Designing a nanobody against Enhancer of rudimentary homolog

A tyrosine sits on one helix of our target, Enhancer of rudimentary homolog from Peromyscus, with an arginine in the loop just beyond. The binder, a nanobody, meets this site mainly through its three CDR loops. All structures and binding effects here are computed predictions, not laboratory measurements.

Target sequence: MSHTILLVQPHQEVRRQDLRYESVNECTEDVCKMYEEHLKRMNPNSPSITYDISQLFDFIDDLADPSCLVDRADTQTYQRYNKDWIKEKIYVLLPRQAQKAGK

Starting nanobody: QVQLQESGGGLVQPGGSLRLSCAASGRVSKYDRMSWFRQAPGKEREFVAVAERFLDKTFYADSVQGRFTVSRDDAKNTVYLQMNSLKPEDTAVYYCAIIRLIIYSGPYVYWGQGTQVTVSA

Residues are numbered sequentially along each chain, not by an antibody scheme. Each candidate mutates the best design so far and is compared with it.

Binder Tyr31 in CDR1 lies against target Ile53, Ser54, Phe57 and Tyr91, while Pro107 in CDR3 touches target Ala98. Could Y31G with P107Y give a tighter hold? No, the predicted hold is far looser, and no reliable pose emerges. Glycine strips away a broadly contacting ring, a plausible cause, though the new tyrosine may also contribute.

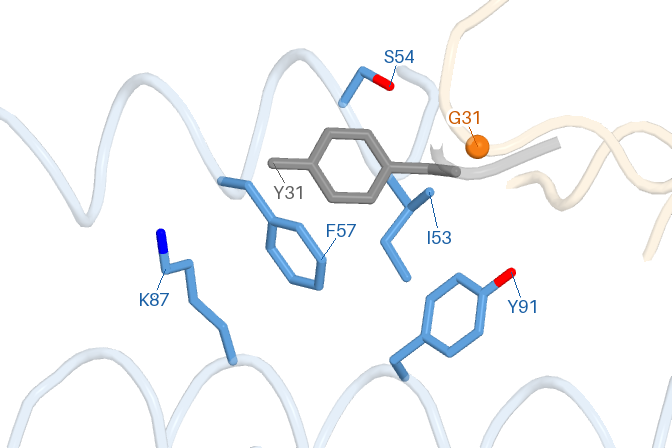
Y31G near target Ile53, Phe57 and Tyr91, with the old side chain gray, the new one orange and target residues blue. The close-ups each come from a single predicted structure, whose polar contacts are dashed; the text counts only contacts that most of the models share.

Binder Arg33 in CDR1 contacts target Tyr91 and Arg96. In CDR3, Ile103 touches target Tyr51 and Leu94, Tyr104 hydrogen-bonds to target Glu36, and Pro107 meets target Ala98. Are R33E, I103F, Y104L and P107A a good idea for binding? A bad idea, as predicted binding drops. With an uncertain pose and four mutations, the cause stays open.

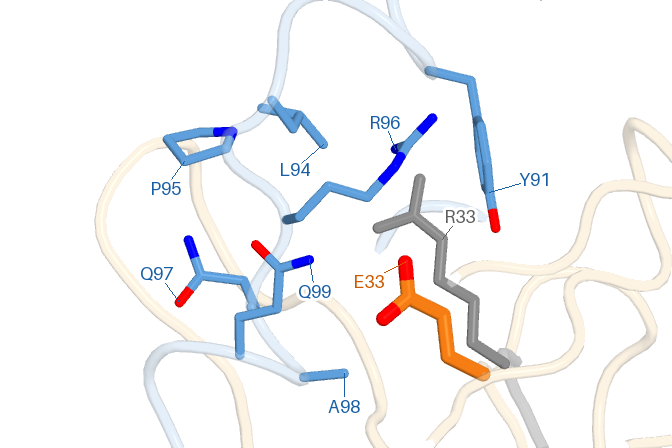
R33E near target Tyr91 and Arg96.

Binder Phe59 in CDR2 rests on target Arg96, and Gly106 in CDR3 has no lasting contact. Would F59W with G106T make the binder better? Probably, yes: predicted binding improves, and both are kept. Trp59 reaches target Gln99 as well as Arg96, while Thr106 remains free. The pose shifts, bringing binder Arg100 against target Asp52 and moving binder Arg33 away from target Tyr91 and Arg96. The larger ring and reduced charge repulsion may both help.

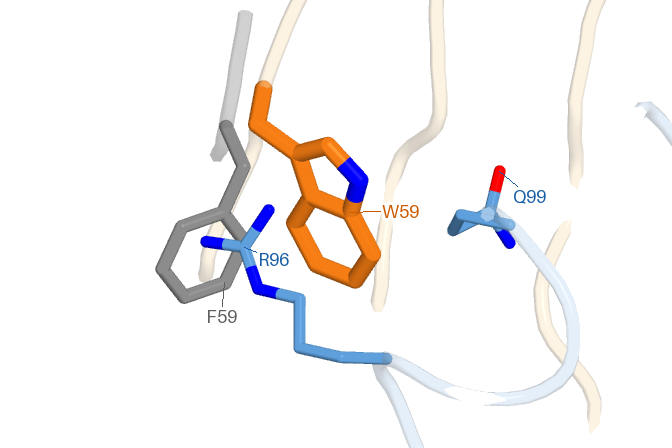
F59W near target Arg96 and Gln99.

Binder Arg100 in CDR3 now lies against target Asp52. Could R100F tighten the hold? No, the modelled hold is much weaker, with no dependable pose. This mutation comes alone, so it carries the blame. A positive, flexible side chain probably suits the acidic neighbor better than a greasy ring does.

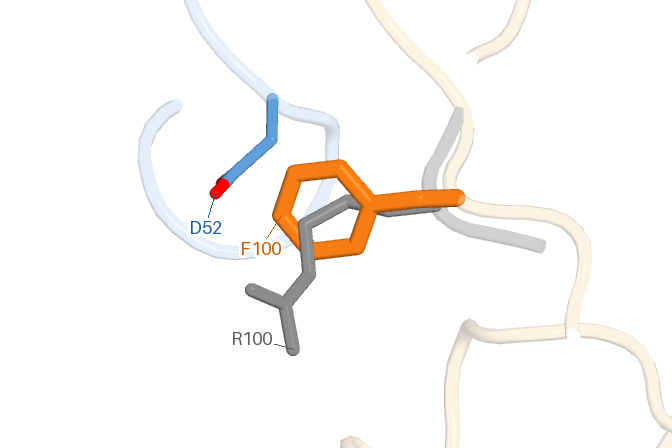
R100F near target Asp52.

Binder Tyr31 still covers target Ile53, Ser54, Phe57 and Tyr91, and Ile102 in CDR3 touches target Asp52. How about Y31S with I102L? A bad idea, since predicted affinity falls steeply. The binder cannot be placed with confidence. Serine keeps a hydroxyl but no ring, again suggesting that position 31 needs bulk, although Leu102 is not cleared.

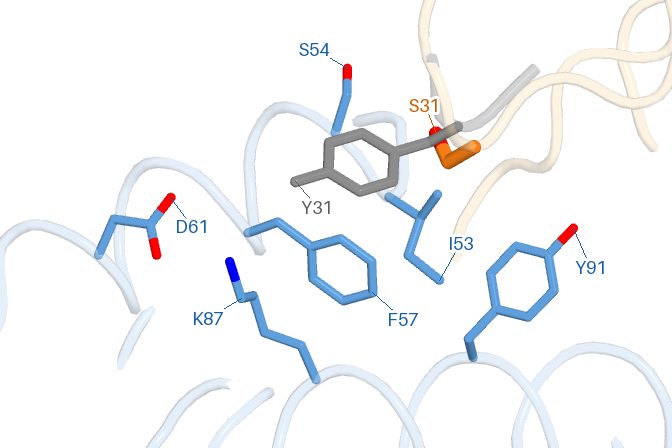
Y31S near target Ile53, Phe57 and Tyr91.

Binder Arg33 now hydrogen-bonds to the backbone of target Pro95, and Arg100 sits by target Asp52. Would R33K with R100E improve the binder? Probably not; it looks far worse in the prediction. No clear pose remains, but putting a glutamate beside an aspartate is a likely source of repulsion.

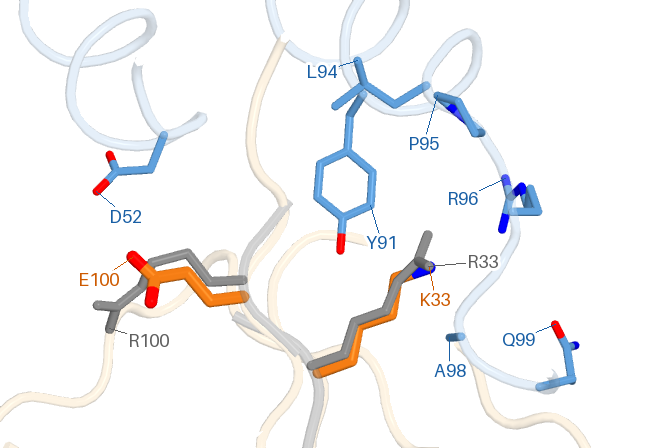
R33K and R100E near target Asp52, Pro95 and Arg96.

In CDR2, binder Phe54 covers target Phe57, Lys87, Glu88 and Tyr91, and Leu55 touches the last two. Could F54H with L55I give a firmer grip? No, the computed grip is far weaker, and the pose is unresolved. Histidine is more polar and isoleucine branches closer to the backbone, so either might spoil a close fit.

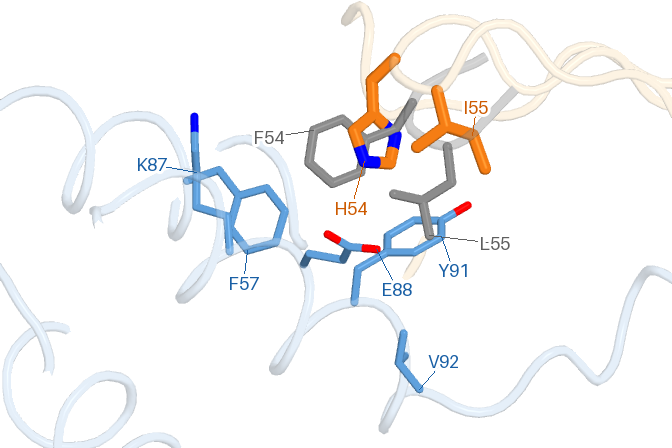
F54H and L55I near target Phe57, Glu88 and Tyr91.

Binder Arg33 bonds to target Pro95, while Leu55 leans on target Glu88 and Tyr91. Is R33Y with L55D a good idea? A bad one: expected binding drops sharply, without a trustworthy pose. Aspartate would replace a greasy contact with a negative charge beside Glu88, though the new ring could also be at fault.

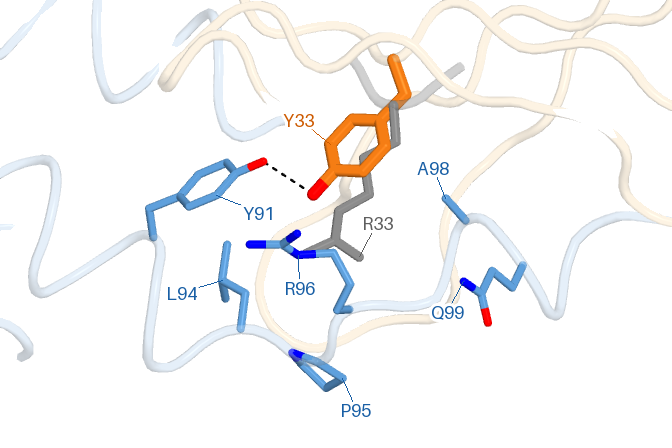
R33Y near target Tyr91, Pro95 and Arg96.

Binder Phe54 covers the patch around target Phe57, and Ile99 in CDR3 grazes target Ala98 and Gln99. Binder Leu101 fits against target Ile53 and Tyr91, and Tyr104 bonds to target Glu36. Would F54K, I99F, L101F and Y104F make a better binder? Probably not; it is predicted to be much worse. No settled pose shows why, but a lost ring at 54, crowding in CDR3 and a missing hydroxyl at 104 are all possibilities.

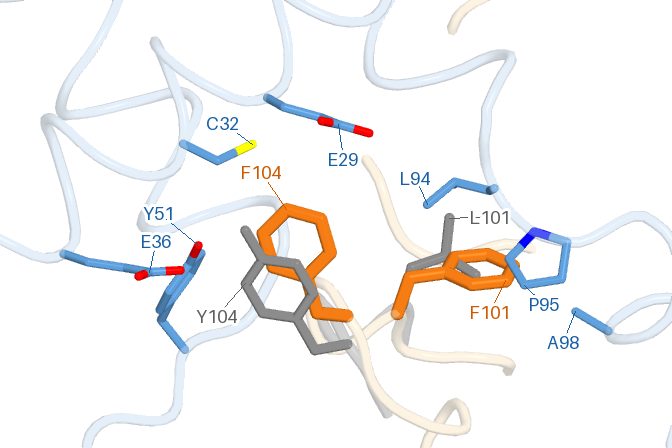
L101F and Y104F near target Glu36, Tyr51 and Leu94.

Binder Tyr104 hydrogen-bonds to target Glu36 and lies against it and target Tyr51. Could Y104R give a tighter hold? Yes, the predicted hold is tighter, and the mutation is kept. Arg104 forms salt bridges with target Glu29 and Glu36. Its long, positive side chain reaches both acids, which apparently outweighs the lost ring contact.

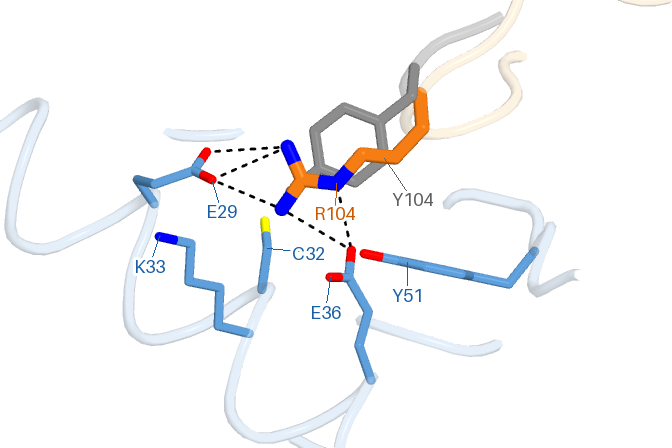
Y104R near target Glu29, Glu36 and Tyr51.

Binder Phe54 and Leu55 both meet target Glu88 and Tyr91, Ile99 has no regular partner, and Leu101 touches target Ile53, Tyr91 and Leu94. Are F54L, L55F, I99G and L101I good for binding? No, predicted binding falls a long way, and the pose becomes unreliable. None of the new side chains is polar, so shape or added loop flexibility may be the problem.

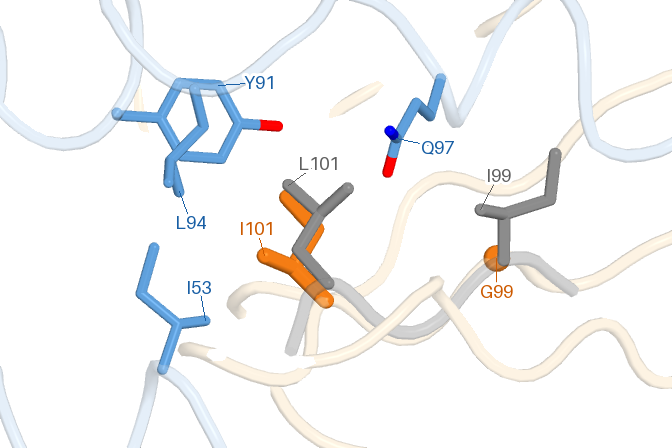
L101I and I99G near target Ile53, Tyr91 and Leu94.

Binder Leu55 rests on target Glu88 and Tyr91, while Ile99 remains free. Would L55S with I99T be an improvement? Probably not; modelled binding is worse. Ser55 only brushes Tyr91, Thr99 finds no partner, and binder Tyr31 loses Tyr91. Binder Arg33 and Glu52 gain contacts with target Arg96, the latter a salt bridge, but these seem not to repay the reduced cover on Tyr91.

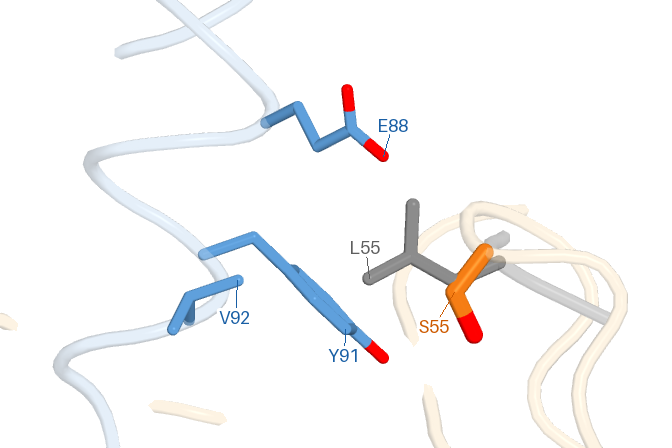
L55S near target Glu88 and Tyr91.

Binder Pro107 now makes no consistent contact. Could P107E strengthen the hold? No, the predicted hold is looser. Glu107 touches target Gln97 and Ala98, bonding to the Ala98 backbone, and binder Glu52 gains a hydrogen bond to target Tyr91. However, binder Tyr31 stops resting on Tyr91 and binder Arg33 loses its bond to target Pro95. The gains may come at too high a price elsewhere.

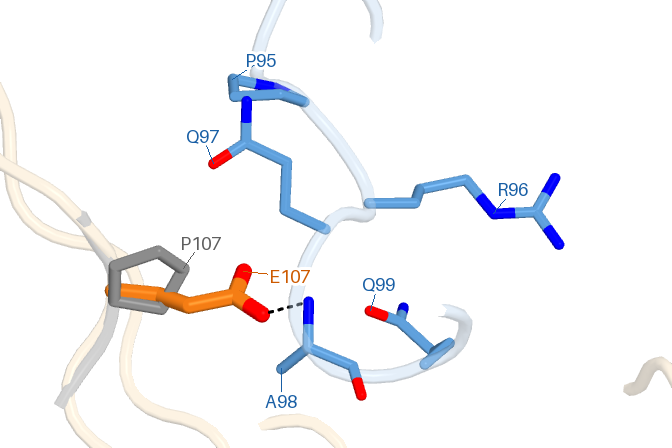
P107E near target Arg96, Gln97 and Ala98.

In CDR1, binder Ser29 skims target Ser54, Tyr31 covers the patch around target Phe57, and Arg33 bonds to target Pro95. Binder Val50 in CDR2 has no steady partner. Good idea or bad to combine S29Q, Y31D, R33P and V50I? Bad, with a large predicted loss and no credible pose. Aspartate on a greasy patch and a backbone-restricting proline are both suspects.

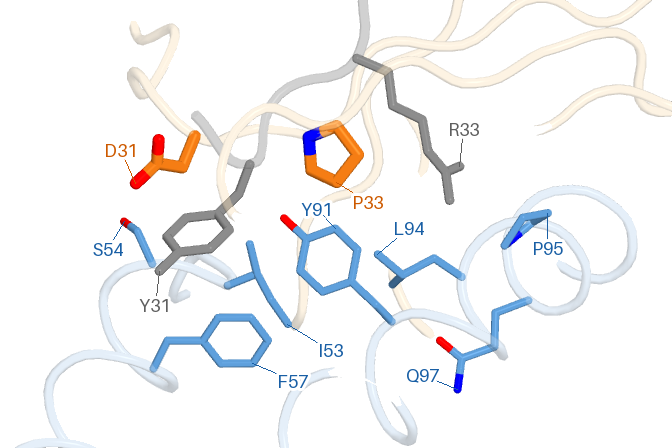
Y31D and R33P near target Phe57, Tyr91 and Pro95.

Binder Ser35 in CDR1 stays clear of the target. Binder Ile103 shares a backbone hydrogen bond with target Tyr51 and touches Tyr51, Ile53, Leu56 and Leu94. Would S35G with I103N make the binder better? Probably not; predicted binding looks unchanged, and neither is kept. Asn103 retains the backbone bond and adds another hydrogen bond to Tyr51, while binder Ile102 and Ser105 gain contacts with target Tyr51 and Thr50, respectively. These may offset the lost greasy contacts.

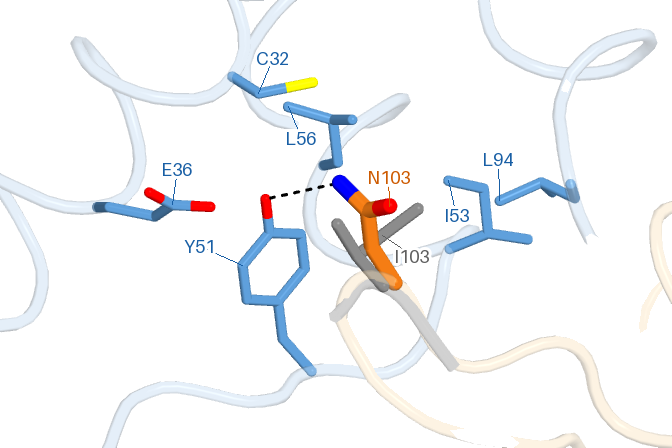
I103N near target Tyr51, Ile53, Leu56 and Leu94.

Binder Arg33 bonds to target Pro95, Glu52 in CDR2 touches target Tyr91, and Pro107 and Tyr108 in CDR3 lack stable contacts. Could R33E, E52R, P107E and Y108T give a tighter hold? Yes, the computed hold tightens, and all four are kept. Glu33 forms a salt bridge with target Arg96 and a hydrogen bond with Tyr91. Arg52 bonds to target Gln99, despite lying against the like-charged Arg96. Glu107 touches Arg96 and bonds to the backbone of target Gln97 and Ala98, while Thr108 stays free. Binder Tyr31 gives up Tyr91, and Trp59 gives up Arg96. R33E and P107E both appeared in poorer candidates, so the benefit probably depends on the combination, perhaps on swapping the charges at 33 and 52 together.

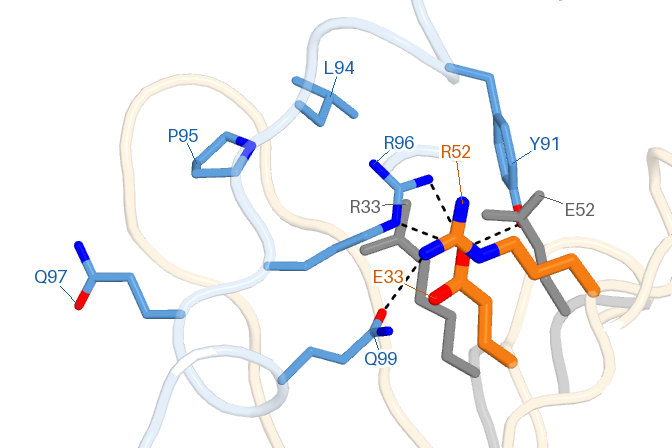
R33E and E52R near target Tyr91, Arg96 and Gln99.

Binder Arg52, Ile99, Thr106 and Glu107 now all contact the target stretch from Arg96 to Gln99. Are R52F, I99T, T106G and E107R a good idea? A bad idea, for predicted affinity plunges. Phe52 moves to target Tyr91, Arg107 touches only target Pro95, and Thr99 and Gly106 lose contact. Binder Glu33 also loses its hydrogen bond to Tyr91. The polar network seems to unravel, and small gains by binder Tyr31 and Leu55 do not rescue it.

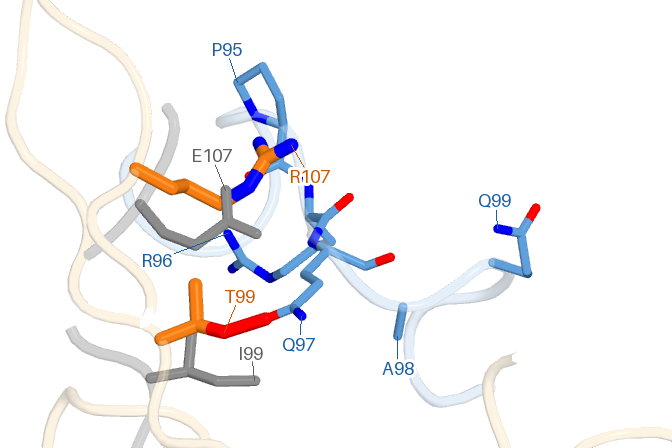
E107R and I99T near target Pro95, Arg96, Gln97 and Gln99.

Binder Arg52 lies on target Arg96 and bonds to Gln99, while Thr106 touches target Gln97. Would R52L with T106G do better? Probably not; the prediction is far worse. Leu52 just grazes target Tyr91 and Gly106 loses its contact, though binder Tyr31 regains a backbone bond to Tyr91. Removing the like charge is apparently not enough to cover these losses, but the two mutations cannot be separated.

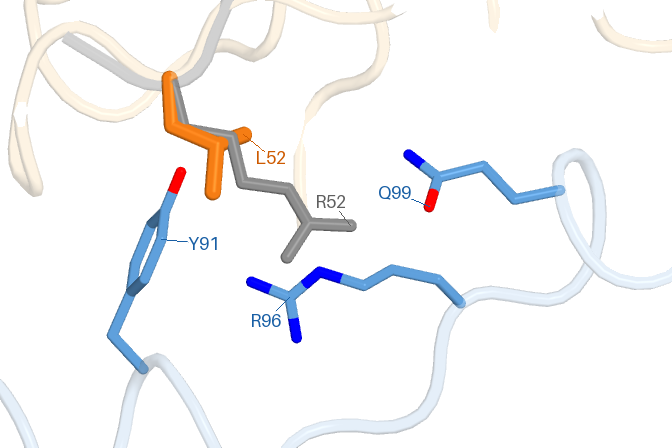
R52L near target Tyr91, Arg96 and Gln99.

Binder Arg104 bridges target Glu29 and Glu36. Could R104Y give a firmer hold? No, the modelled hold loosens. Tyrosine recovers its hydrogen bond to Glu36 and its contact with target Tyr51, but both salt bridges disappear. The two acids again seem to prefer a positive partner.

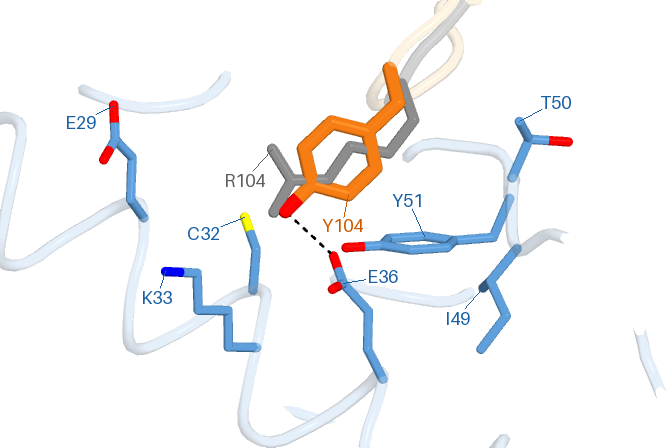
R104Y near target Glu29, Glu36 and Tyr51.

The best design overall carries R33E, E52R, F59W, Y104R, G106T, P107E and Y108T. It is predicted to bind far better than the start, with a confidently modelled interface.

Final nanobody: QVQLQESGGGLVQPGGSLRLSCAASGRVSKYDEMSWFRQAPGKEREFVAVARRFLDKTWYADSVQGRFTVSRDDAKNTVYLQMNSLKPEDTAVYYCAIIRLIIRSTETVYWGQGTQVTVSA

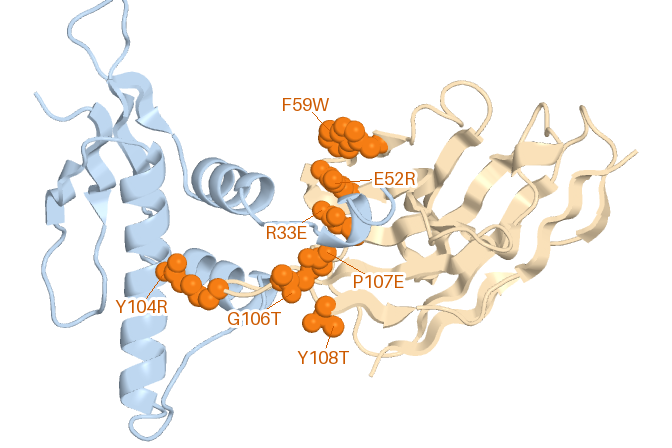
The final complex, with the target pale blue, the binder pale orange and side chains that differ from the start as orange spheres.

What does this target want? The predictions most clearly favor arginine at binder position 104, facing target Glu29 and Glu36, and at 100, beside target Asp52, where a ring or an acid is best avoided. They also favor keeping binder Tyr31, Phe54, Leu55 and Leu101 over the largely greasy surface around target Ile53, Phe57 and Tyr91. Every candidate that alters these four does worse, though none changes one alone. Binder positions 101 and 103 make backbone bonds to target Ile53 and Tyr51, and 103 appears to tolerate asparagine as well as isoleucine.

Along target Arg96 to Gln99, the predictions favor binder Glu33, Arg52, Thr106 and Glu107 as a polar set. They argue against adding Glu107 by itself, against a greasy residue at 52 paired with glycine at 106, and against shrinking or charging the side chains that cover the target's aromatic patch.